Mutations in an antibody Fv modelled against a Prevotellaceae FabA-like domain protein

Target, a FabA-like domain protein from Prevotellaceae: MKLKDNFYTIENATHDADNHVFDVRLNPSHAIYAAHFPDNPITPGACTLQMVGELTEEVAAKPLQLACAKNVKYLAPLTPMATPCPTFALNIRQETNSWLVKAEVKNGEQVFAKLSLVYE

Starting Fv: VH: QVQLVQSGAEVKKPGASVKVSCKASGYTFTNSYMHWVRQAPGQGLEWMGTISLKSGKTNYAQKFQGRVSMTRDTSTSTVYMELSSLRYEDTAVYYCARALVWTYGGSTFTLGGALHYWGQGTLVTVSS VL: QSVLTQPASVSGSPGQSITISCTGTSSDVGGYIIFSWYQQHPGKAPKLMIYEVLFRASGVSSRFSGSKSGNTASLTISGLQAEDEADYYCFSIDTSGNKVFGGGTKLTVL

Predicted structure:
């Protein structure tokens, strides 16, 4: 099941070599927020992880499967009320049948997550 | 350290009600969510519902709508689950389980729908 | 209704690796995104092993790992030990907010 156009929408995308920057808008009315923490909607880490995979698929133009999560750190709570439009900055390098992805989820100078992933 | 201590085992007749308590000790009571999960003998885990300890808002599994009531008493750090119109198939161990809430900053952490701390369980037996 | 399907049992020998699957059905409207895994020894309360698909809970051996592909989450136990013999449950929240446990998997270490 995709989160794109349901949990979030892409408002802007720029692509330069291996670097891909997506400005996304979170949907604060999404049932995941109510179900996860109804009094304090925080973006679940699993949703952030899936968004990075979906954005990587936009670049690869094909379905991908997460093969390995080398390093995943959630550094601050990403809330749709305080940060409705975070930036997902991805460095994507394709090797033999795999995609190496380093992602940073941020808003200006504030970093919410850093991920190092391998898709195939 | 967080501990959840539940009330003792109960024996009830069909049609009666049972109220199980779960007392939390440790850090902040009101910044978390309490879930109730039951397990019939030899069977799997079954989620019953969630209560916000901050607001008292509840979310019940459809199967239990109309029969379950979850409440909390912030002054005693205690959550209650009451199940009414008991049937033989309600015989189970009833667990409270607390979702963990952490402050982010410098360390790896995440908040999930995970049930991080569990009470010891309360056996409720429904028999005639 | 929301259903998470696990194999009823799996077995392995000490030192081997095993994987337990947890699959949501296509009848679930929003799919499953947030997964956690619980270990339960007989007569004991469940213990959280993996949360948010891939993170180990505090004190959980690095022999345990989690992953996800589509609506299927997987728990992998490497270097299987006798103490790993237990029941294992997945738990998820779908995009409609429904919370559900899988049916459980009994792991036997031979």
């Amino acid at each position: 099941m995709k989160l794109k156009d349901n949990f979030y929408t892409i408002e802007n995308a720029t692509h330069d070599a291996d670097n891909h920057v997506f400005d996304v808008r979170l949907n604060p009315s999404h049932a995941i927020y109510a179900a996860h923490f109804p009094d304090n909607p925080i973006t679940p880490g699993a949703c952030t992880l899936q968004m990075v995979g979906e954005l990587t698929e936009e670049v690869a133009a094909k379905p991908l499967q997460l093969a390995c999560a080398k390093n995943v750190k959630y550094l601050a709570p990403l809330t749709p009320m305080a940060t409705p439009c975070p930036t997902f900055a991805l460095n994507i390098r394709q090797e033999t049948n795999s995609w190496l992805v380093k992602a940073e989820v941020k808003n200006g100078e504030q970093v919410f997550a850093k991920l190092s992933l391998v898709y195939e | 350290q967080v501990q959840l201590v539940q009330s003792g085992a109960e024996v009830k007749k069909p049609g009666a009600s049972v109220k199980v308590s779960c007392k939390a000790s440790g850090y902040t009571f009101t910044n978390s969510y309490m879930h109730w999960v039951r397990q019939a003998p030899g069977q799997g885990l079954e989620w019953m519902g969630t209560i916000s300890l901050k607001s008292g808002k509840t979310n019940y599994a459809q199967k239990f709508q109309g029969r379950v009531s979850m409440t909390r008493d912030t002054s005693t750090s205690t959550v209650y689950m009451e199940l009414s119109s008991l049937r033989y198939e309600d015989t189970a161990v009833y667990y409270c389980a607390r979702a963990l809430v952490w402050t982010y900053g410098g360390s790896t952490f995440t908040l999930g729908g995970a049930l991080h701390y569990w009470g010891q369980g309360t056996l409720v037996t429904v028999s005639s | 209704q929301s259903v998470l399907t696990q194999p009823a049992s799996v077995s392995g020998s000490p030192g081997q690796s095993i994987t337990i699957s947890c699959t949501g059905t296509s009848s679930d409207v929003g799919g499953y995104i947030i997964f956690s895994w619980y270990q339960q020894h007989p007569g004991k309360a469940p213990k959280l092993m993996i949360y948010e698909v891939l993170f180990r809970a505090s004190g959980v051996s690095s022999r345990f790992s989690g992953s996800k592909s589509g609506n299927t989450a997987s728990l992998t136990i490497s270097g299987l030990q006798a103490e790993d013999e237990a029941d294992y449950y997945c738990f998820s929240i779908d995009t409609s907010g429904n919370k559900v446990f899988g049916g459980g998997t009994k792991l036997t270490v031979l």

In the starting model, VL covered a largely nonpolar target surface that included Leu3, Ala46, Cys47, Leu49, Val72 and Tyr74. VH met the target loop from His36 to Asp39 and reached Ala76 and Pro77. Binder residues are marked VH or VL and numbered sequentially along each chain, not by an antibody scheme. All structures and effects on binding were computed, so they are plausible estimates rather than measurements.

Predicted affinity for the mutant with phenylalanine in place of VH Tyr104 and aspartate in place of VL Ile33 fell sharply. The tyrosine had rested against target Ala76 and Pro77, and the isoleucine against Leu3, Ala46 and Cys47. The mutant could not be placed reliably. A carboxylate on that nonpolar patch may have been costly, but neither mutation was tested alone.

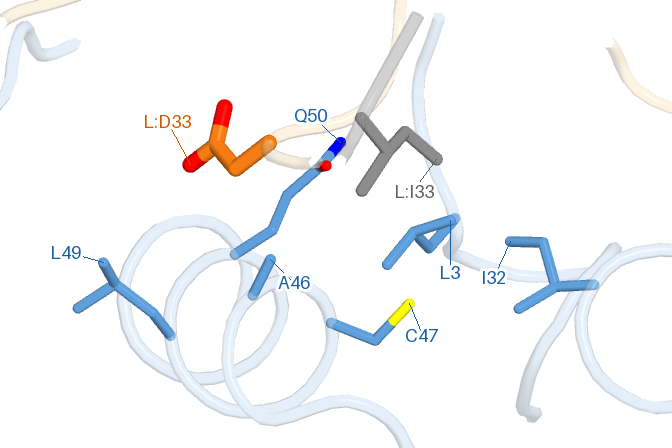
Aspartate in place of VL Ile33 near target Leu3, Ala46 and Cys47, with the old side chain gray, the new one orange and target residues blue. These views use one predicted model apiece and draw its polar contacts as dashes; the text counts only contacts that most of the models share.

With arginine in place of VL Ile33 and alanine in place of VL Gly97, the binder was predicted to bind about as tightly as the parent, which was retained. Arginine lost the isoleucine's contacts and found no stable partner, while alanine settled against target Ala35, which glycine had only grazed. The pose shifted and VL Tyr32 reached target Leu3, Ile32 and Cys47, perhaps compensating.

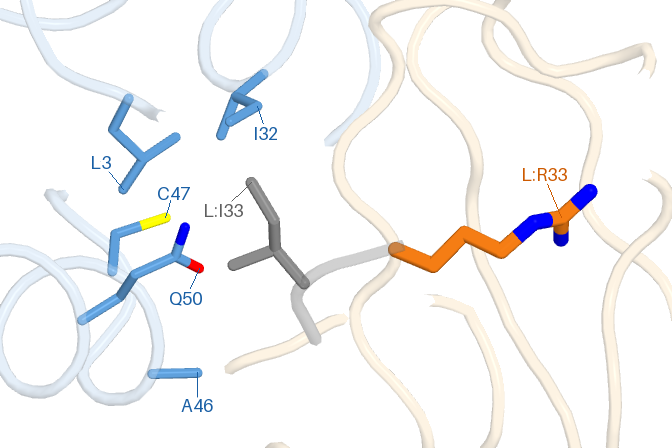
Arginine in place of VL Ile33, near target Leu3, Ile32 and Cys47.

The predicted effect of phenylalanine in place of VH Gly112 and valine in place of VL Ile93 was, in a word, neutral. The ring lay against target His36, where glycine had made slight contact, and valine, like isoleucine, only skimmed target Ala35. The added packing brought no evident benefit, and neither mutation was kept.

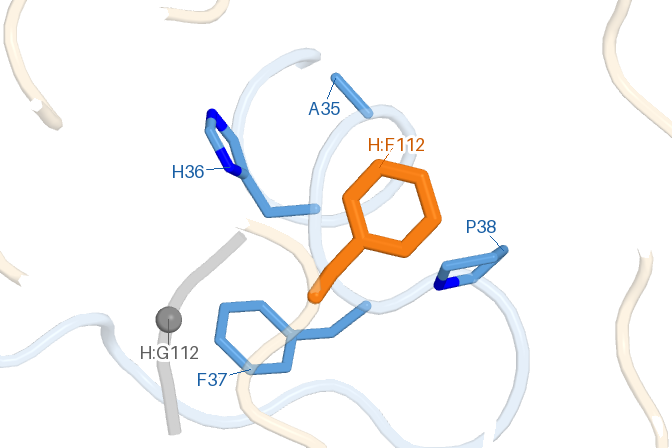
Phenylalanine in place of VH Gly112 near target His36 and Phe37, with the parent laid onto the mutant's pose.

All told, the mutant with glutamine in place of VL Gly31 and tyrosine in place of VL Gly97 was predicted to bind far more weakly. The former glycine had brushed target Met1, and the latter Ala31 and Ala35. No dependable pose emerged to explain the loss, although either site may have lacked room for a large side chain.

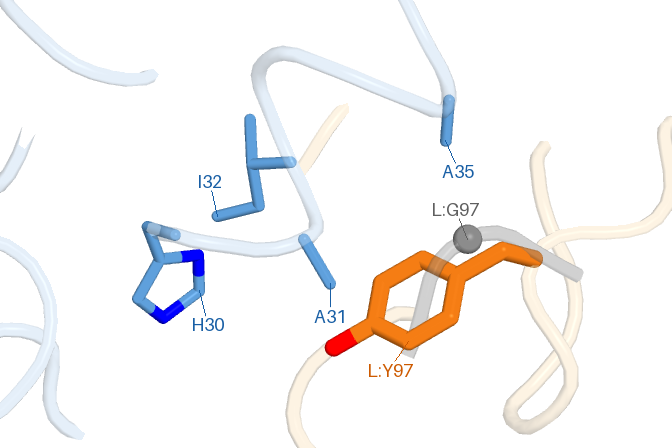
Tyrosine in place of VL Gly97, near target Ala31 and Ala35.

Computed affinity for the mutant with alanine in place of VH Gly113 and lysine in place of VL Ile34 dropped steeply. The glycine backbone had hydrogen-bonded to target His36, and the isoleucine had covered Pro44 and Ala46. The mutant's placement was uncertain. Burial of a charge or distortion of the VH loop could each have been responsible.

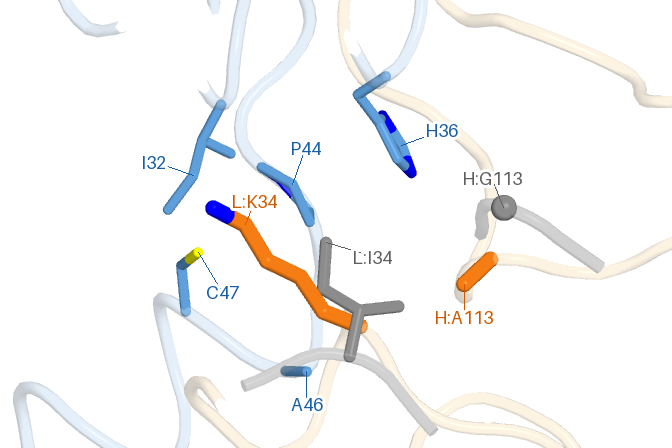
Lysine in place of VL Ile34 and alanine in place of VH Gly113, laid onto the parent's pose near target His36, Pro44 and Ala46.

With glutamine in place of both VH Tyr104 and VL Lys99, the binder was predicted to bind more tightly, and it became the parent. Both positions gave up contacts: the tyrosine's packing against target Ala76 and Pro77, and the lysine's hydrogen bond to the Ala35 backbone. Elsewhere, VH Lys57 formed a salt bridge with target Asp39, VH Ser52 released that residue, and VH Tyr33 moved its hydrogen bond from the backbone of target Asp39 to that of Pro38. This rearrangement may explain the gain, which could not be assigned to either mutation.

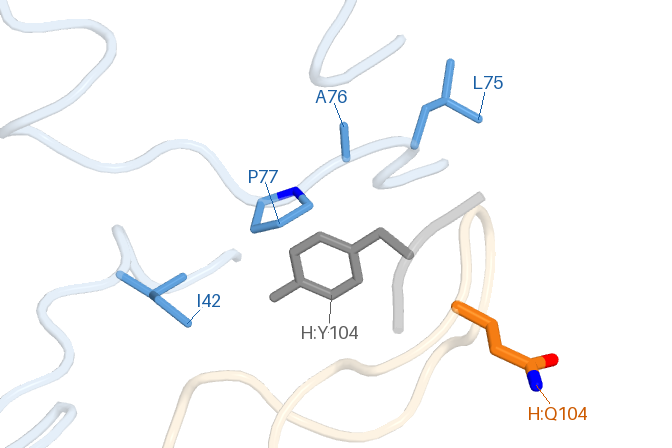
Glutamine in place of VH Tyr104, near target Ala76 and Pro77.

Tryptophan in place of VH Asn59 and valine in place of VH Trp102 made predicted binding, in short, much worse. The new tryptophan pressed on target Pro38, which asparagine had scarcely reached, but valine lost the old indole's contacts with target Tyr74 through Pro77. The VH Lys57 salt bridge also disappeared. These losses probably outweighed the new packing.

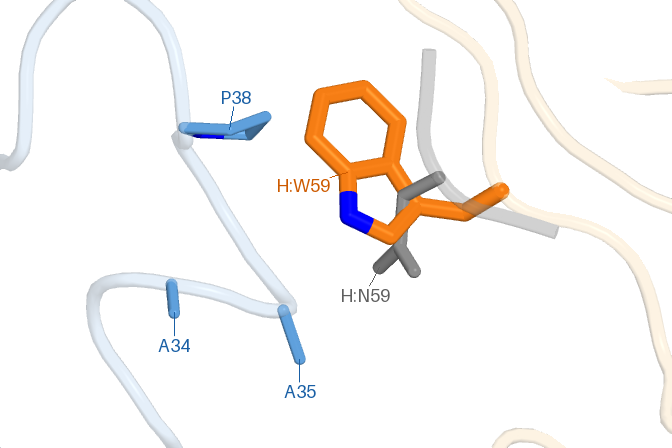
Tryptophan in place of VH Asn59, near target Ala35 and Pro38.

Overall, the mutant with histidine in place of VH Ser55 and tyrosine in place of VL Ile33 was expected to bind more weakly. Histidine lost the serine's hydrogen bond to target Asp39. Tyrosine left target Leu3 and Cys47, reached Leu49 and bonded through its backbone to Gln50. Hydrogen bonds from VL Glu52 to target Gly45 and from VL Lys68 to target Gln50 also broke, so disturbed polar contacts on either chain may have contributed.

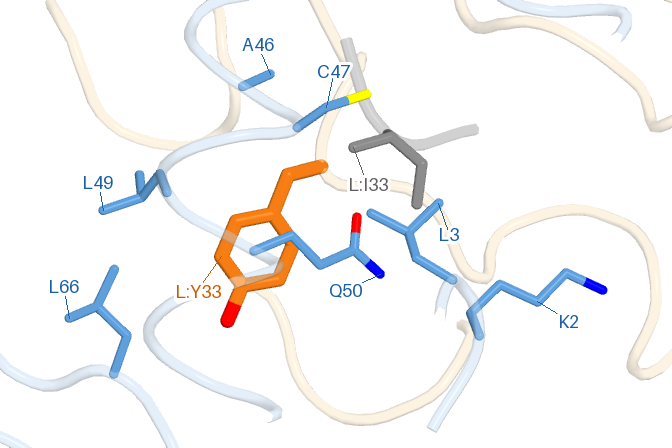
Tyrosine in place of VL Ile33, near target Ala46, Leu49 and Gln50.

Predicted affinity for the mutant with proline in place of VL Phe55 went down. Phenylalanine had lain across the target's strand residues Val72 and Tyr74, whereas proline only grazed Tyr74. This single mutation suggested that the patch needed a broad nonpolar side chain, although proline may also have strained the backbone.

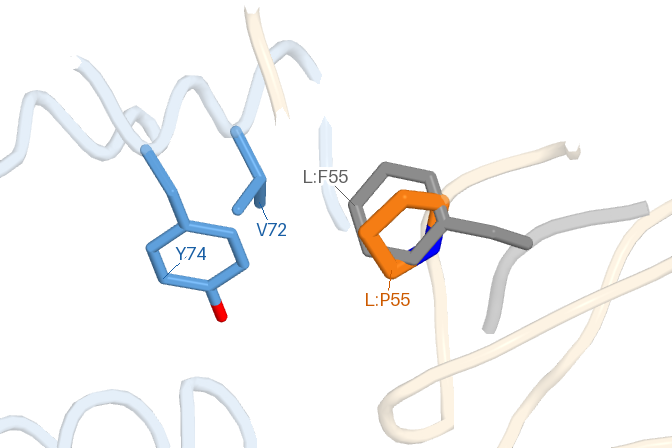
Proline in place of VL Phe55, near target Val72 and Tyr74.

With glutamate in place of VH Thr50 and leucine in place of VH Ser55, the binder was modelled as binding less tightly. Glutamate exchanged a marginal contact with target Pro38 for one with Ala35. Leucine touched target Asp39 but could not hydrogen-bond to it as serine had. The pose shifted and the VH Lys57 salt bridge was lost, plausibly leaving the target's carboxylate short of polar partners.

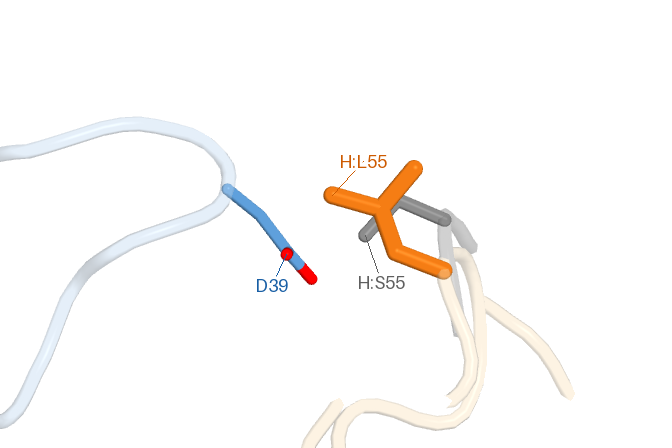
Leucine in place of VH Ser55, near target Asp39.

For aspartate in place of VH Tyr33 and tyrosine in place of VL Thr95, the prediction was, in a word, worse. The new tyrosine reached target Met1, Leu3 and His30, whereas threonine had only brushed Ala31. Aspartate, however, lost the old ring's packing against target Phe37 and Pro38 and its hydrogen bond to the Pro38 backbone. The binder shifted and again lost the salt bridge, suggesting a loosened hold on this loop.

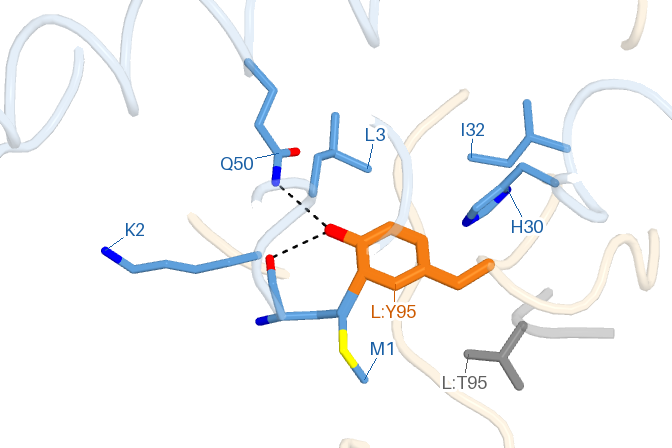
Tyrosine in place of VL Thr95, near target Met1, Leu3 and His30.

All told, the mutant with aspartate in place of VL Val29 and glycine in place of VL Asp94 was predicted to bind more strongly, and it became the parent. The valine's contact with target Asn6 vanished, and glycine lightly touched target Ile32 where the old aspartate had no consistent partner. VL Thr95 gained contact with target Met1, while VL Ile93 lost its packing against target Ala35. These small changes did not explain the gain.

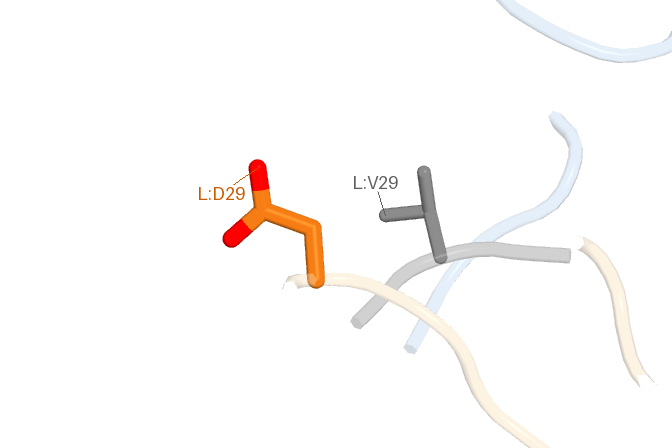
Aspartate in place of VL Val29, with the parent laid onto the mutant's pose and no target residue close enough to draw.

Predicted affinity for the mutant with phenylalanine in place of VL Ile33 went up, and the mutation was kept. Isoleucine had contacted target Met1, Leu3, Ala46 and Cys47. The ring retained Met1 and Leu3 and traded the others for Lys2 and Gln50. VL Ile34 gained target Ile32 and Cys47, and VL Ile93 gained target His36, although VL Thr95 left Met1. The ring probably improved the local fit. The similar tyrosine had been tried in another parent alongside a second mutation, so the difference could not be attributed to its hydroxyl.

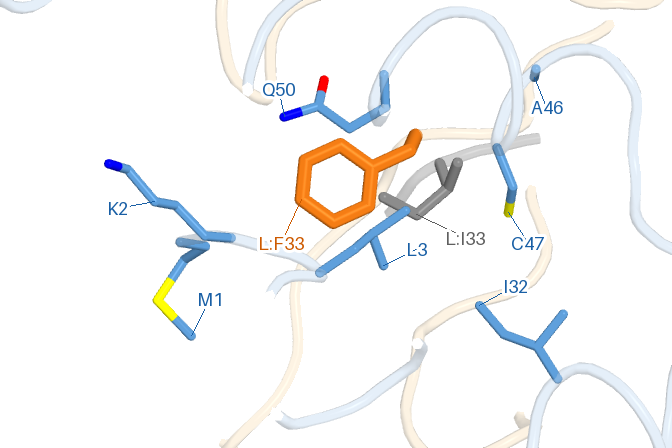
Phenylalanine in place of VL Ile33, near target Met1, Lys2, Leu3 and Gln50.

With phenylalanine in place of VL Ile93 and tyrosine in place of VL Gln99, the binder was predicted to bind far less tightly. Phenylalanine added target Ile32 and Ala35 to the isoleucine's His36 contact, and tyrosine hydrogen-bonded to the Ala35 backbone, a residue glutamine had hardly reached. However, VL Ile34 lost target Ile32 and Cys47. Crowding by the rings was possible, but the contacts did not account for so large a drop.

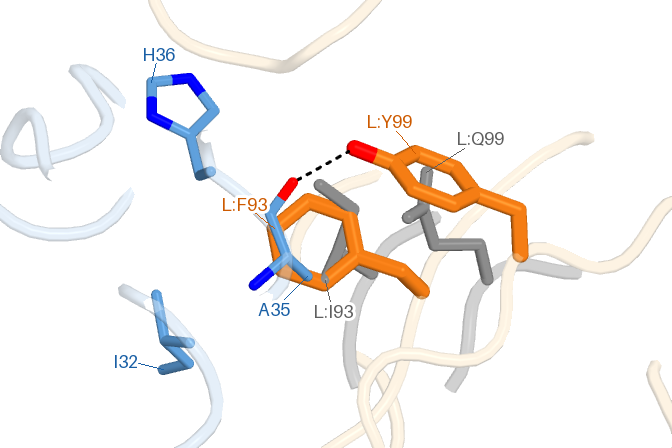
Phenylalanine in place of VL Ile93 and tyrosine in place of VL Gln99, near target Ile32, Ala35 and His36.

The best design carried VH Gln104 and VL Asp29, Phe33, Gly94 and Gln99. Its interface was modelled with confidence, and its predicted binding was far better than that of the starting Fv.

Final Fv: VH: QVQLVQSGAEVKKPGASVKVSCKASGYTFTNSYMHWVRQAPGQGLEWMGTISLKSGKTNYAQKFQGRVSMTRDTSTSTVYMELSSLRYEDTAVYYCARALVWTQGGSTFTLGGALHYWGQGTLVTVSS VL: QSVLTQPASVSGSPGQSITISCTGTSSDDGGYFIFSWYQQHPGKAPKLMIYEVLFRASGVSSRFSGSKSGNTASLTISGLQAEDEADYYCFSIGTSGNQVFGGGTKLTVL

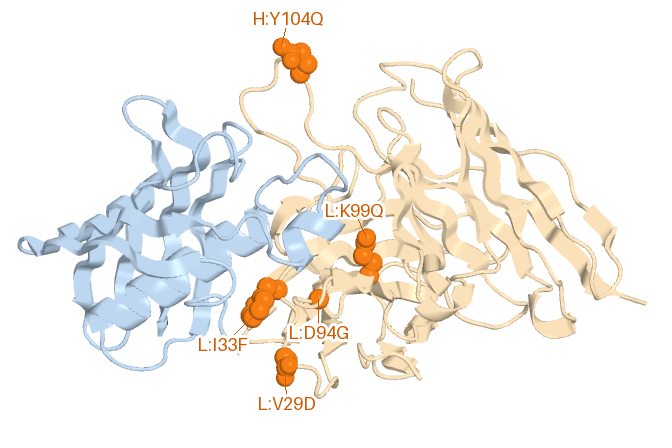
The whole final complex, with the target pale blue, the binder pale orange and side chains that differ from the start as orange spheres.

For this target, the predictions favored nonpolar VL side chains: phenylalanine at 33 against the target's N-terminus, isoleucine at 34 over target Pro44, Ala46 and Cys47, and phenylalanine at 55 on target Val72 and Tyr74. Only VL positions 33 and 55 were tested in isolation. Around them, VL Leu54 covered target Leu49, and VL Glu52, Lys68 and Ser69 supplied hydrogen bonds, though none of these was varied. In VH, the favored arrangement placed aromatic Tyr33 on target Phe37 and Pro38, with a small hydrogen-bond donor, Ser55, and a positive charge, Lys57, beside target Asp39.

The predictions argued against proline at VL 55 and, less certainly because the mutations were paired, against aspartate at VL 33, lysine at VL 34, removal of the rings at VH 33 or 102, and aromatic bulk at VL 93, 97 or 99. Added packing was not favored when it came at the expense of the polar contacts around target Asp39.